# Fitting a minibinder to a DUF6922 domain

The starting design was a 68-residue minibinder with two helices joined by a loop. Both helices lay against a largely helical site on the target, a DUF6922 domain-containing protein from Bacteroidota.

Target sequence: MNDKNISPKDFSPHLFWDVDVATLDFEKHKIFVIRRVMEYGKLNDWHLLKSRFSMDEIKEAIISARSMDPKVVSFMSLLTNVPKESFRCYTNQQSTPTFYGY

Starting binder sequence: SKKEEIEKKLKKASKEMEEDFEKLMEEYANNSEYSKGKSKTLKDLMGLAENDFKKRKEEEIKRILESQ

Here is the predicted structure of the unmutated complex.
């Protein structure tokens, strides 16, 4: 469900310091937006995220995220009843990224 | 069936638990002892509220299962 009344400028400005918020597309950049809210957001940013995206969309974006803070993974696991082992970032914590020197 | 009734109760409880987790995070955000006078990030609030939420979740699931 897309809520066209929510735009990137409605979120805390510190979330998107490195991009022009006018260029953000919530469908194209869904994982990026969700990850920024989870990593750097405030509680109000979570409420805005939930008003724009369904819990299923948020869940799927976090499950598929390559990297995510363990507190966020635990939160989503407890909230959605998905085991931590189902999260990509949980299984990837043993891997080193090779592209940029990790 | 009993199985369908349990699943319905758990689904309703899941929505209520979402609201409870948000309320716990709000309580931590507004408590100066835990915030030290600074606004906490969302993930910090998730960590602070986690044990309280887990306990409430376990108690609610136990209550639902024992009501059978």
């Amino acid at each position: 469900m897309n809520d066209k009344n929510i735009s990137p400028k409605d979120f805390s400005p510190h979330l998107f310091w490195d991009v022009d918020v006018a260029t953000l597309d919530f469908e194209k950049h869904k994982i990026f937006v969700i990850r920024r809210v989870m990593e750097y957001g405030k509680l109000n940013d979570w409420h805005l995220l939930k008003s724009r995206f369904s819990m299923d969309e948020i869940k799927e974006a976090i499950i598929s995220a390559r990297s995510m803070d363990p507190k966020v993974v635990s939160f989503m696991s407890l909230l959605t009843n998905v085991p931590k082992e189902s999260f990509r970032c949980y299984t990837n914590q043993q891997s080193t990224p090779t592209f940029y020197g990790y | 069936s009993k199985k369908e009734e349990i699943e319905k109760k758990l689904k309703k409880a899941s929505k209520e638990m979402e609201e409870d987790f948000e309320k716990l995070m709000e309580e931590y955000a507004n408590n100066s002892e835990y915030s030290k006078g600074k606004s906490k990030t969302l993930k910090d609030l998730m960590g602070l509220a986690e044990n309280d939420f887990k306990k409430r979740k376990e108690e609610e699931i136990k209550r639902i299962l024992e009501s059978q």

All structures and effects on binding described here came from computation, not from experiment.

On helix 1, binder F21 and M25 rested on target F75, while binder E18 and E22 formed salt bridges with target K50. On helix 2, binder L42 and M46 met a hydrophobic patch around target M38, and binder K43 paired with target E39 and D69. Farther along, binder E50, F53, K54 and K57 gathered around target L78.

Each trial made several swaps in the binder's parent sequence, meaning the best design up to that point.

## The loop and the two helix faces

Trial 1 combined F21→Y in helix 1 with S39→E, K40→A and T41→S in the loop, and was predicted to be beneficial for binding. The tyrosine kept the old ring's contacts with target F75 and L79 and also reached L78. Binder E39 lay against target K42 and hydrogen-bonded to it through the backbone, whereas binder positions 40 and 41 still only grazed the target. Fuller coverage of the hydrophobic patch may have helped, although no swap was tested alone. All four were carried forward.

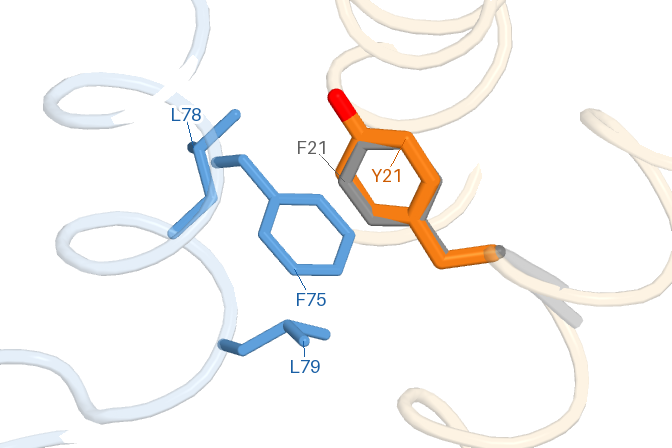
F21→Y beside target F75, L78 and L79, with the old side chain gray, the new one orange and target residues blue. These views use one predicted model apiece and draw its polar contacts as dashes; only those that persist from model to model count as bonds in the text.

Trial 2 made S32→Y in helix 1 and G47→A and R56→L in helix 2, which together seemed to help predicted binding. Binder positions 32 and 56 had no lasting target contact before or after. The alanine, however, settled against target K71, which glycine had only brushed. Its methyl group may have filled a small gap, and alanine also favors a helix more than glycine does. This variant became the parent sequence.

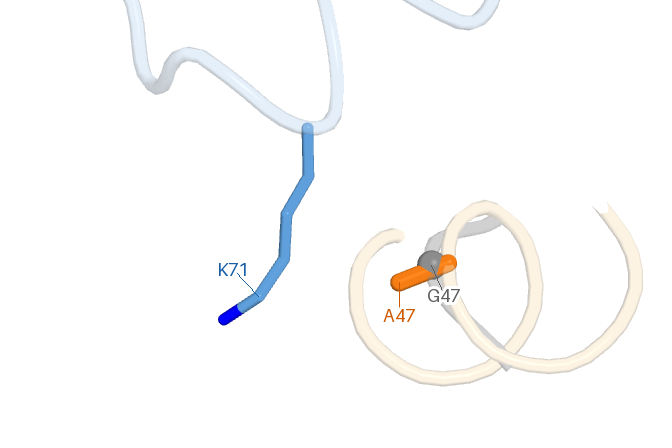
G47→A beside target K71.

Trial 3 introduced E22→P, E39→R, S41→Q and M46→F, and relative to the parent sequence, predicted binding deteriorated sharply. No reliable arrangement of the complex emerged. Binder E22 had hydrogen-bonded to target W46 and paired with K50, while binder M46 had fitted against target M38, V72 and F75. Proline lacks the charge and disrupts helices, and a rigid phenyl ring may fit poorly where methionine can bend. The two loop swaps could also have contributed.

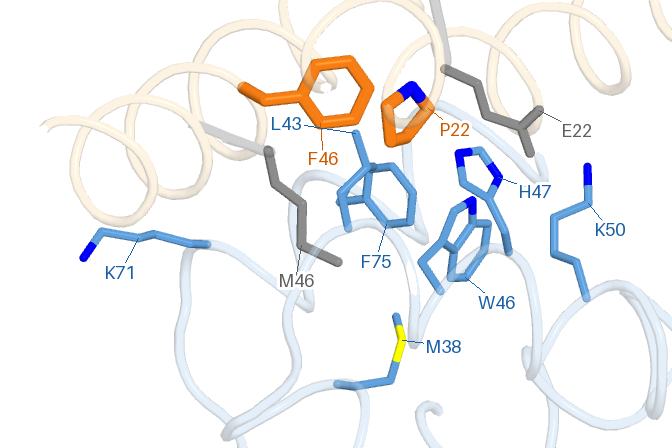
M46→F and E22→P, laid onto the earlier pose, near target M38, W46, K50 and F75.

## Along helix 2

Trial 4 paired L42→F with K43→M at the start of helix 2, and binding was expected to be weaker than that of the parent sequence. The phenylalanine gained target M38 and F75 but lost V37. Methionine stayed close to target E39 and D69, yet could not reproduce the lysine's salt bridges to them. Elsewhere, binder E18 lost its salt bridge with target K50, while binder E50 gained one with target K71. Leaving two acidic groups without their lysine partner was a plausible cost.

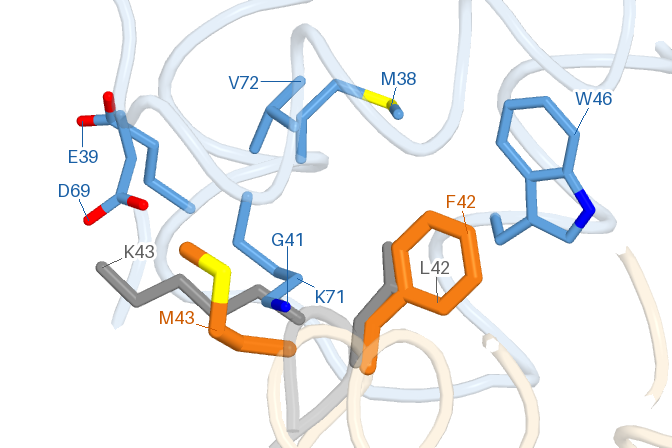
L42→F and K43→M among target M38, E39, W46, D69 and K71.

In trial 5, after E22→L, A47→L, E50→A and F53→P, modelled binding was far weaker. The binder could not be placed with confidence, so only the old contacts offered clues. Leucine could not supply the polar bonds of binder E22, and alanine could not replace the hydrogen bond from binder E50 to target S74. Proline both removed a ring that had rested on target L78 and risked kinking helix 2.

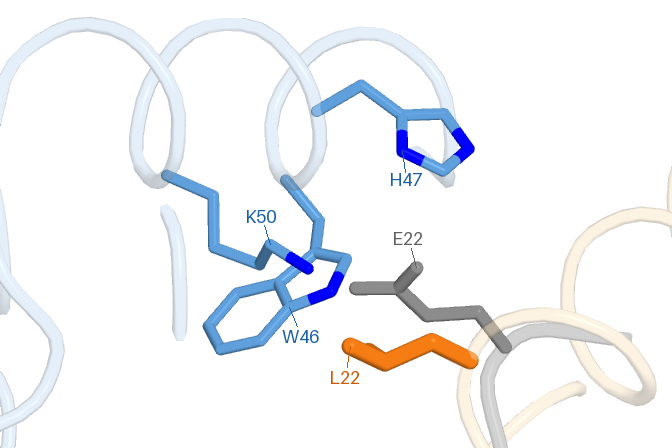
E22→L beside target W46, H47 and K50.

## Helix 1 and the charged contacts

Trial 6 tested E22→N and M25→S in helix 1 with A40→S in the loop, and the model suggested that affinity fell far below its previous level. No dependable complex was obtained. Asparagine can form hydrogen bonds, but it is shorter than glutamate and has no charge to offer target K50. Serine, small and polar, was probably a poor substitute for the methionine spanning target L43 and F75.

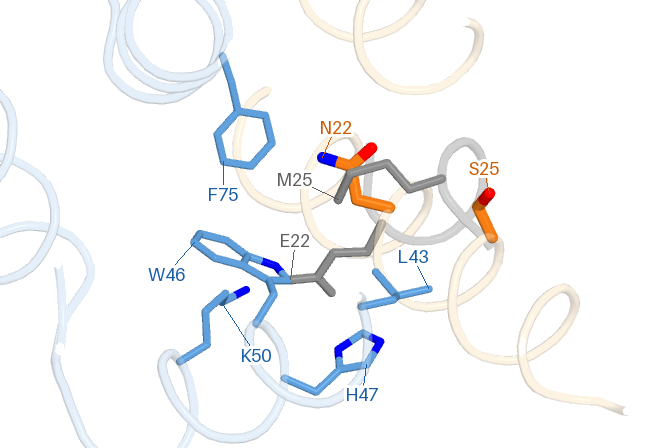
E22→N and M25→S, laid onto the earlier pose, near target L43, W46, K50 and F75.

Trial 7 changed helix 1 through E18→D, E22→Y and M25→T, a combination predicted to be highly detrimental. The binder's position was left uncertain. Binder E18 had reached target K50 while lying against M55 and L79, and aspartate might have been too short to do both. Tyrosine removed the other acidic partner of target K50, and threonine offered less hydrophobic reach than methionine.

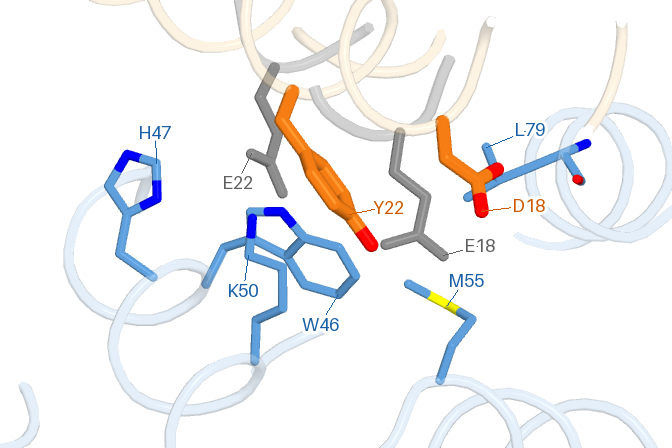
E22→Y and E18→D near target W46, H47, K50, M55 and L79.

Trial 8 placed an aspartate in each helix, S14→D and K43→D, which seemed to hurt predicted binding badly. The binder shifted on the target. Binder D14 still contacted target N81, as the serine had come to do, but binder D43 abandoned target E39 and D69 for a salt bridge with K71. Binder E18 also lost target K50, and binder Y21 lost target F75. Repulsion between the new D43 and the target's acidic pair may have driven the move, which new contacts from binder E33 evidently did not offset.

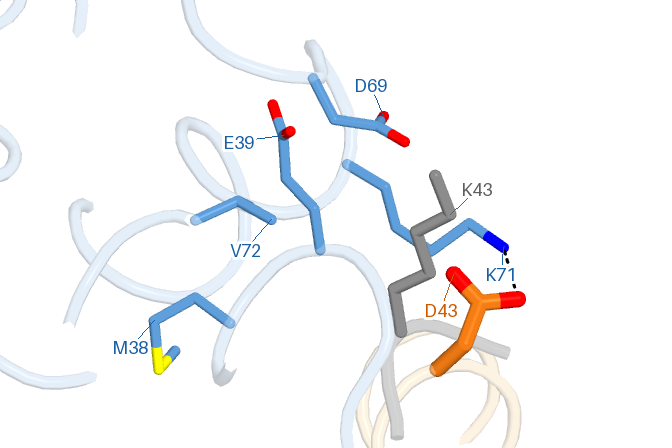
K43→D among target E39, D69, K71 and V72.

With E22→K and M25→Y in trial 9, computed binding deteriorated greatly relative to the parent sequence. The prediction gave no trustworthy binding arrangement. In the old geometry, lysine would have brought a positive charge up to target K50, turning attraction into repulsion. Tyrosine would have put a bulky ring where flexible methionine had lain between target L43 and F75.

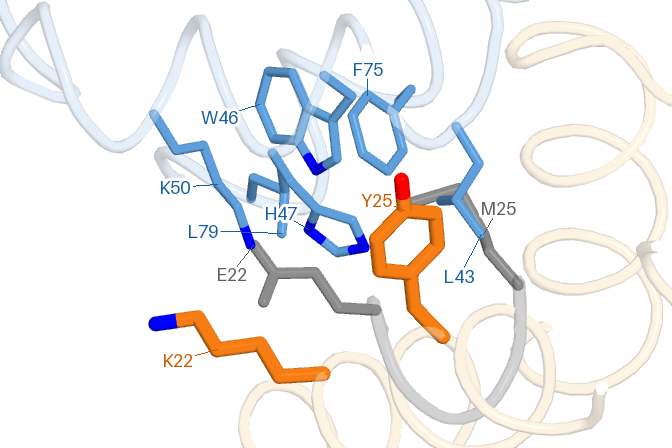
M25→Y and E22→K near target L43, W46, K50 and F75.

For the M25→W and M46→V variant of trial 10, the expectation was much weaker binding than for the parent sequence. This binder also lacked a convincing placement. The two methionines, one from each helix, had shared target F75. Tryptophan may have crowded that surface, while short, branched valine may have fallen short of target M38 and V72. Keeping both positions hydrophobic was apparently not enough.

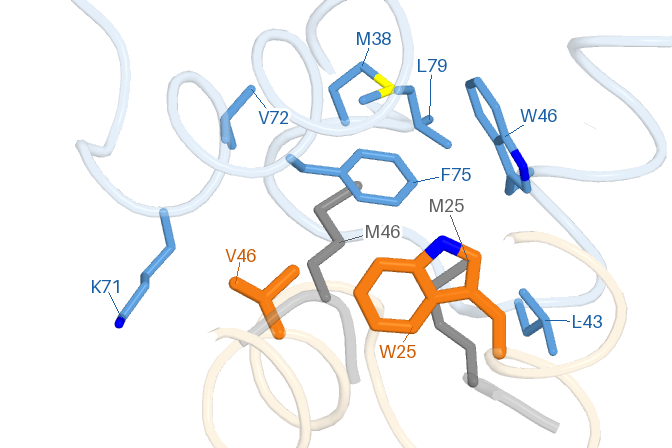
M46→V and M25→W near target M38, L43, V72 and F75.

## The rim and the center of the interface

After S14→Q, A49→G and K57→R in trial 11, predicted binding was weaker. Binder S14 and K57, on opposite helices, had both hydrogen-bonded to target N81. Glutamine bonded to the backbone of target L79 instead, and arginine touched target L78 and N81 without the lysine's hydrogen bonds. Binder position 49 had no stable contact either way, though glycine could have loosened helix 2. The salt bridge from binder E18 to target K50 also disappeared.

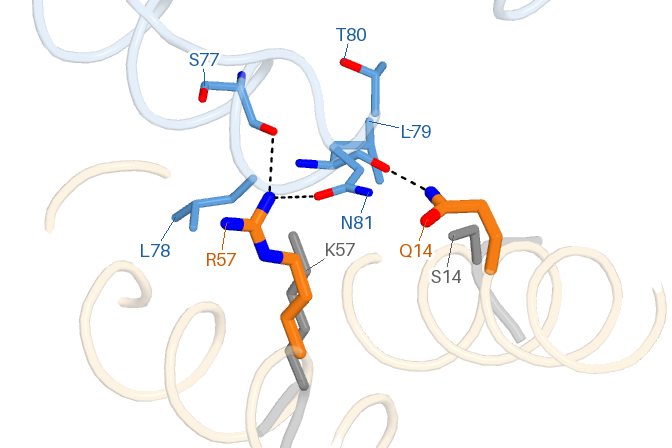
K57→R and S14→Q beside target L78, L79 and N81.

Trial 12 combined Y21→F, E22→I, S41→D and E50→Q, and the model suggested that affinity ended up much lower than before. No credible complex was found. Phenylalanine had been accommodated at binder position 21 in the starting design, and glutamine could in principle still bond to target S74. Isoleucine, which has no polar group for target W46 or K50, was the likelier suspect, though the loop swap could not be excluded.

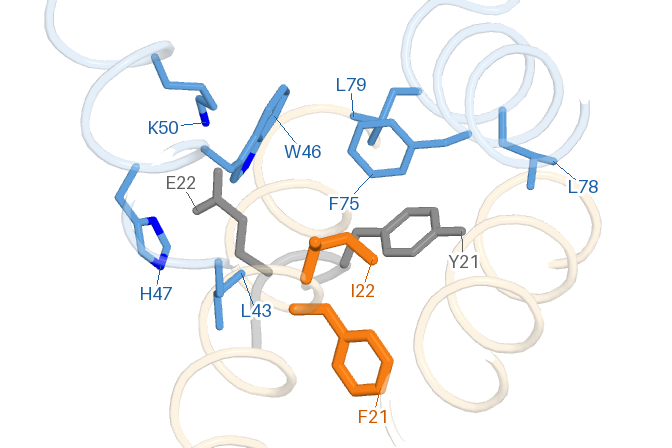
Y21→F and E22→I, laid onto the earlier pose, near target W46, K50, F75 and L78.

In trial 13, E22→R, M25→K and L42→Y were together predicted to be severely detrimental to binding. How the binder would sit remained unresolved. Arginine reversed the charge facing target K50, and lysine brought a charge to the hydrophobic target L43 and F75. Binder L42 had nestled among target V37, L43 and W46, a space that may suit leucine better than either aromatic ring tried there.

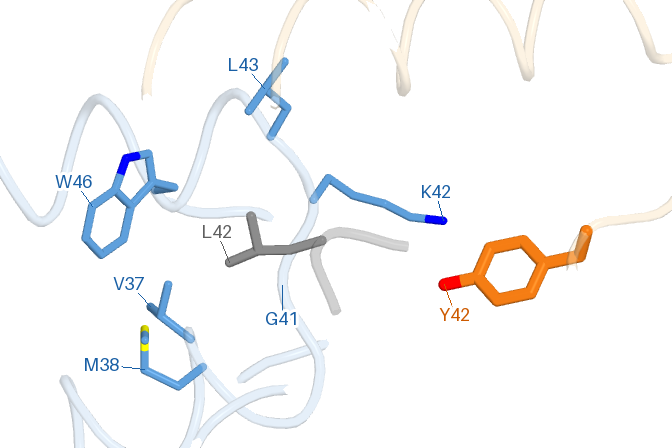
L42→Y, laid onto the earlier pose, among target V37, M38, G41, K42, L43 and W46.

Trial 14 made S14→N and E19→K in helix 1, and the pair seemed to help binding in the model. Asparagine kept the serine's hydrogen bond to target N81, while binder position 19 had no persistent target contact with either charge. Elsewhere, binder E39 regained a backbone hydrogen bond to target K42, and binder E22 lay less closely against target K50 but kept its salt bridge. These small differences did not clearly explain the gain. Both swaps entered the parent sequence.

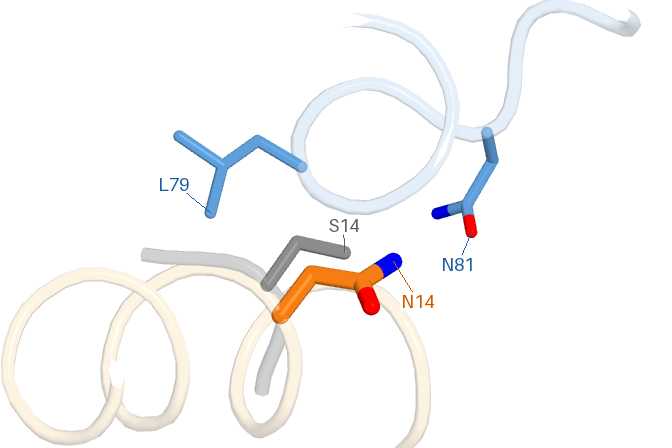
S14→N beside target L79 and N81.

Trial 15 introduced E22→M, M25→F, D44→H and A47→V, and modelled binding deteriorated relative to the new parent sequence. Binder M22 lay against target W46, K50, M55 and L79 without the glutamate's polar bonds, which binder E26 took over. The phenylalanine kept target F75 but lost L43, and valine still touched target K71. Histidine gave up the salt bridge that binder D44 had made with target K71, and binder E18 lost its own with target K50. The added hydrophobic contacts apparently did not repay these losses.

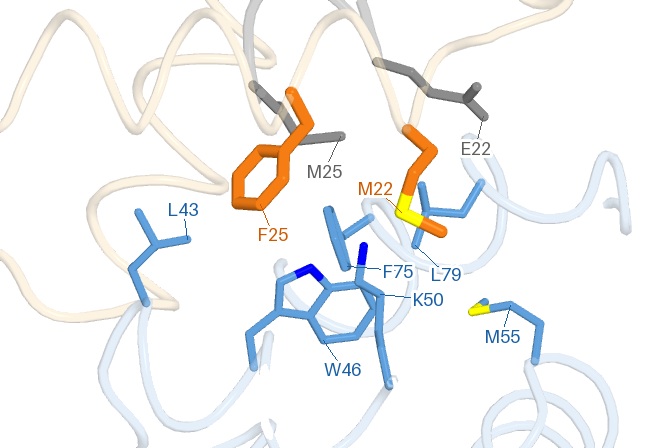
E22→M and M25→F, with the old binder laid onto the new pose, near target L43, W46, K50 and F75.

Trial 16 reversed a charge on each helix with E22→K and K57→E, and binding was expected to be far weaker than the parent sequence's. The complex could not be modelled reliably. Lysine again stood to repel target K50. Glutamate, for its part, could not donate a hydrogen bond to the backbone carbonyl of target L78, as the lysine at binder position 57 could.

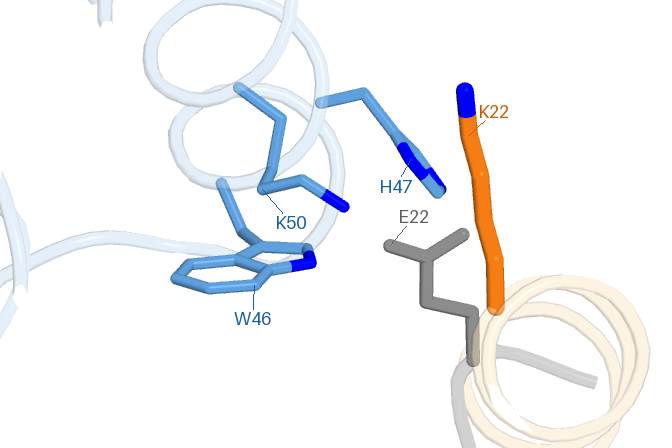
E22→K, laid onto the earlier pose, beside target W46, H47 and K50.

Following A29→W in helix 1 and A47→G in helix 2 in trial 17, computed binding was much weaker. Tryptophan pressed against target L43, which alanine had only skimmed, while glycine gave up most of the contact with target K71. Binder E18, Y21 and E22 lost contact with target M55, L78 and H47, respectively. The large ring may have nudged helix 1 out of place, but the return to glycine could also have mattered.

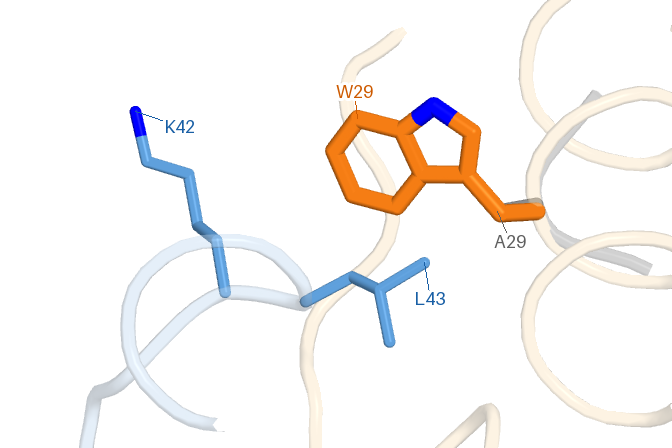
A29→W beside target K42 and L43.

## What this target wants from a binder

The best design overall came from trial 14 and also carried the swaps of trials 1 and 2. Its modelled interface was confident, and it was predicted to bind far better than the starting design.

Final binder sequence: SKKEEIEKKLKKANKEMEKDYEKLMEEYANNYEYSKGKEASLKDLMALAENDFKKLKEEEIKRILESQ

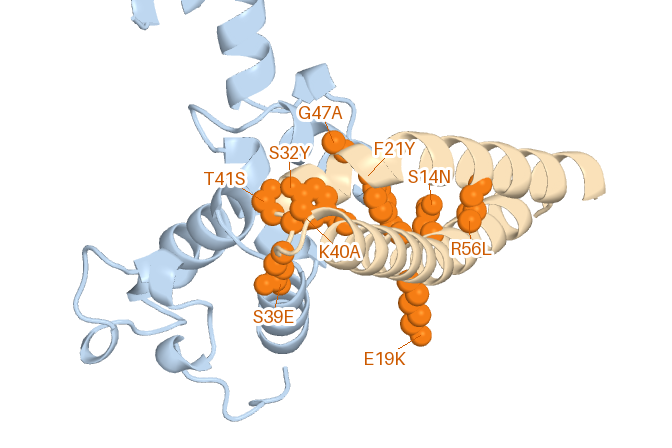
The final complex, with the target pale blue, the binder pale orange and side chains that differ from the start as orange spheres.

The predictions favored a closely fitted hydrophobic center: an aromatic binder residue at position 21 against target F75, L78 and L79, flexible methionines at binder positions 25 and 46, and leucine at 42. Alanine suited binder position 47 beside target K71, and binder F53 stayed on target L78.

Around that center, they favored matched charges and hydrogen bonds. Binder E18 and E22 faced target K50, binder K43 met target E39 and D69, and binder D44 paired with target K71. At the rim, binder E50 bonded to target S74, and binder N14 and K57 to target N81.

Every variant that replaced binder E22 or M25 was predicted to bind less well, although swaps always came in groups, so individual effects remained inferences. The predictions argued against removing or reversing the paired charges, putting proline in the helices, and exchanging the central methionines or leucine for residues that were bulkier, shorter or more polar.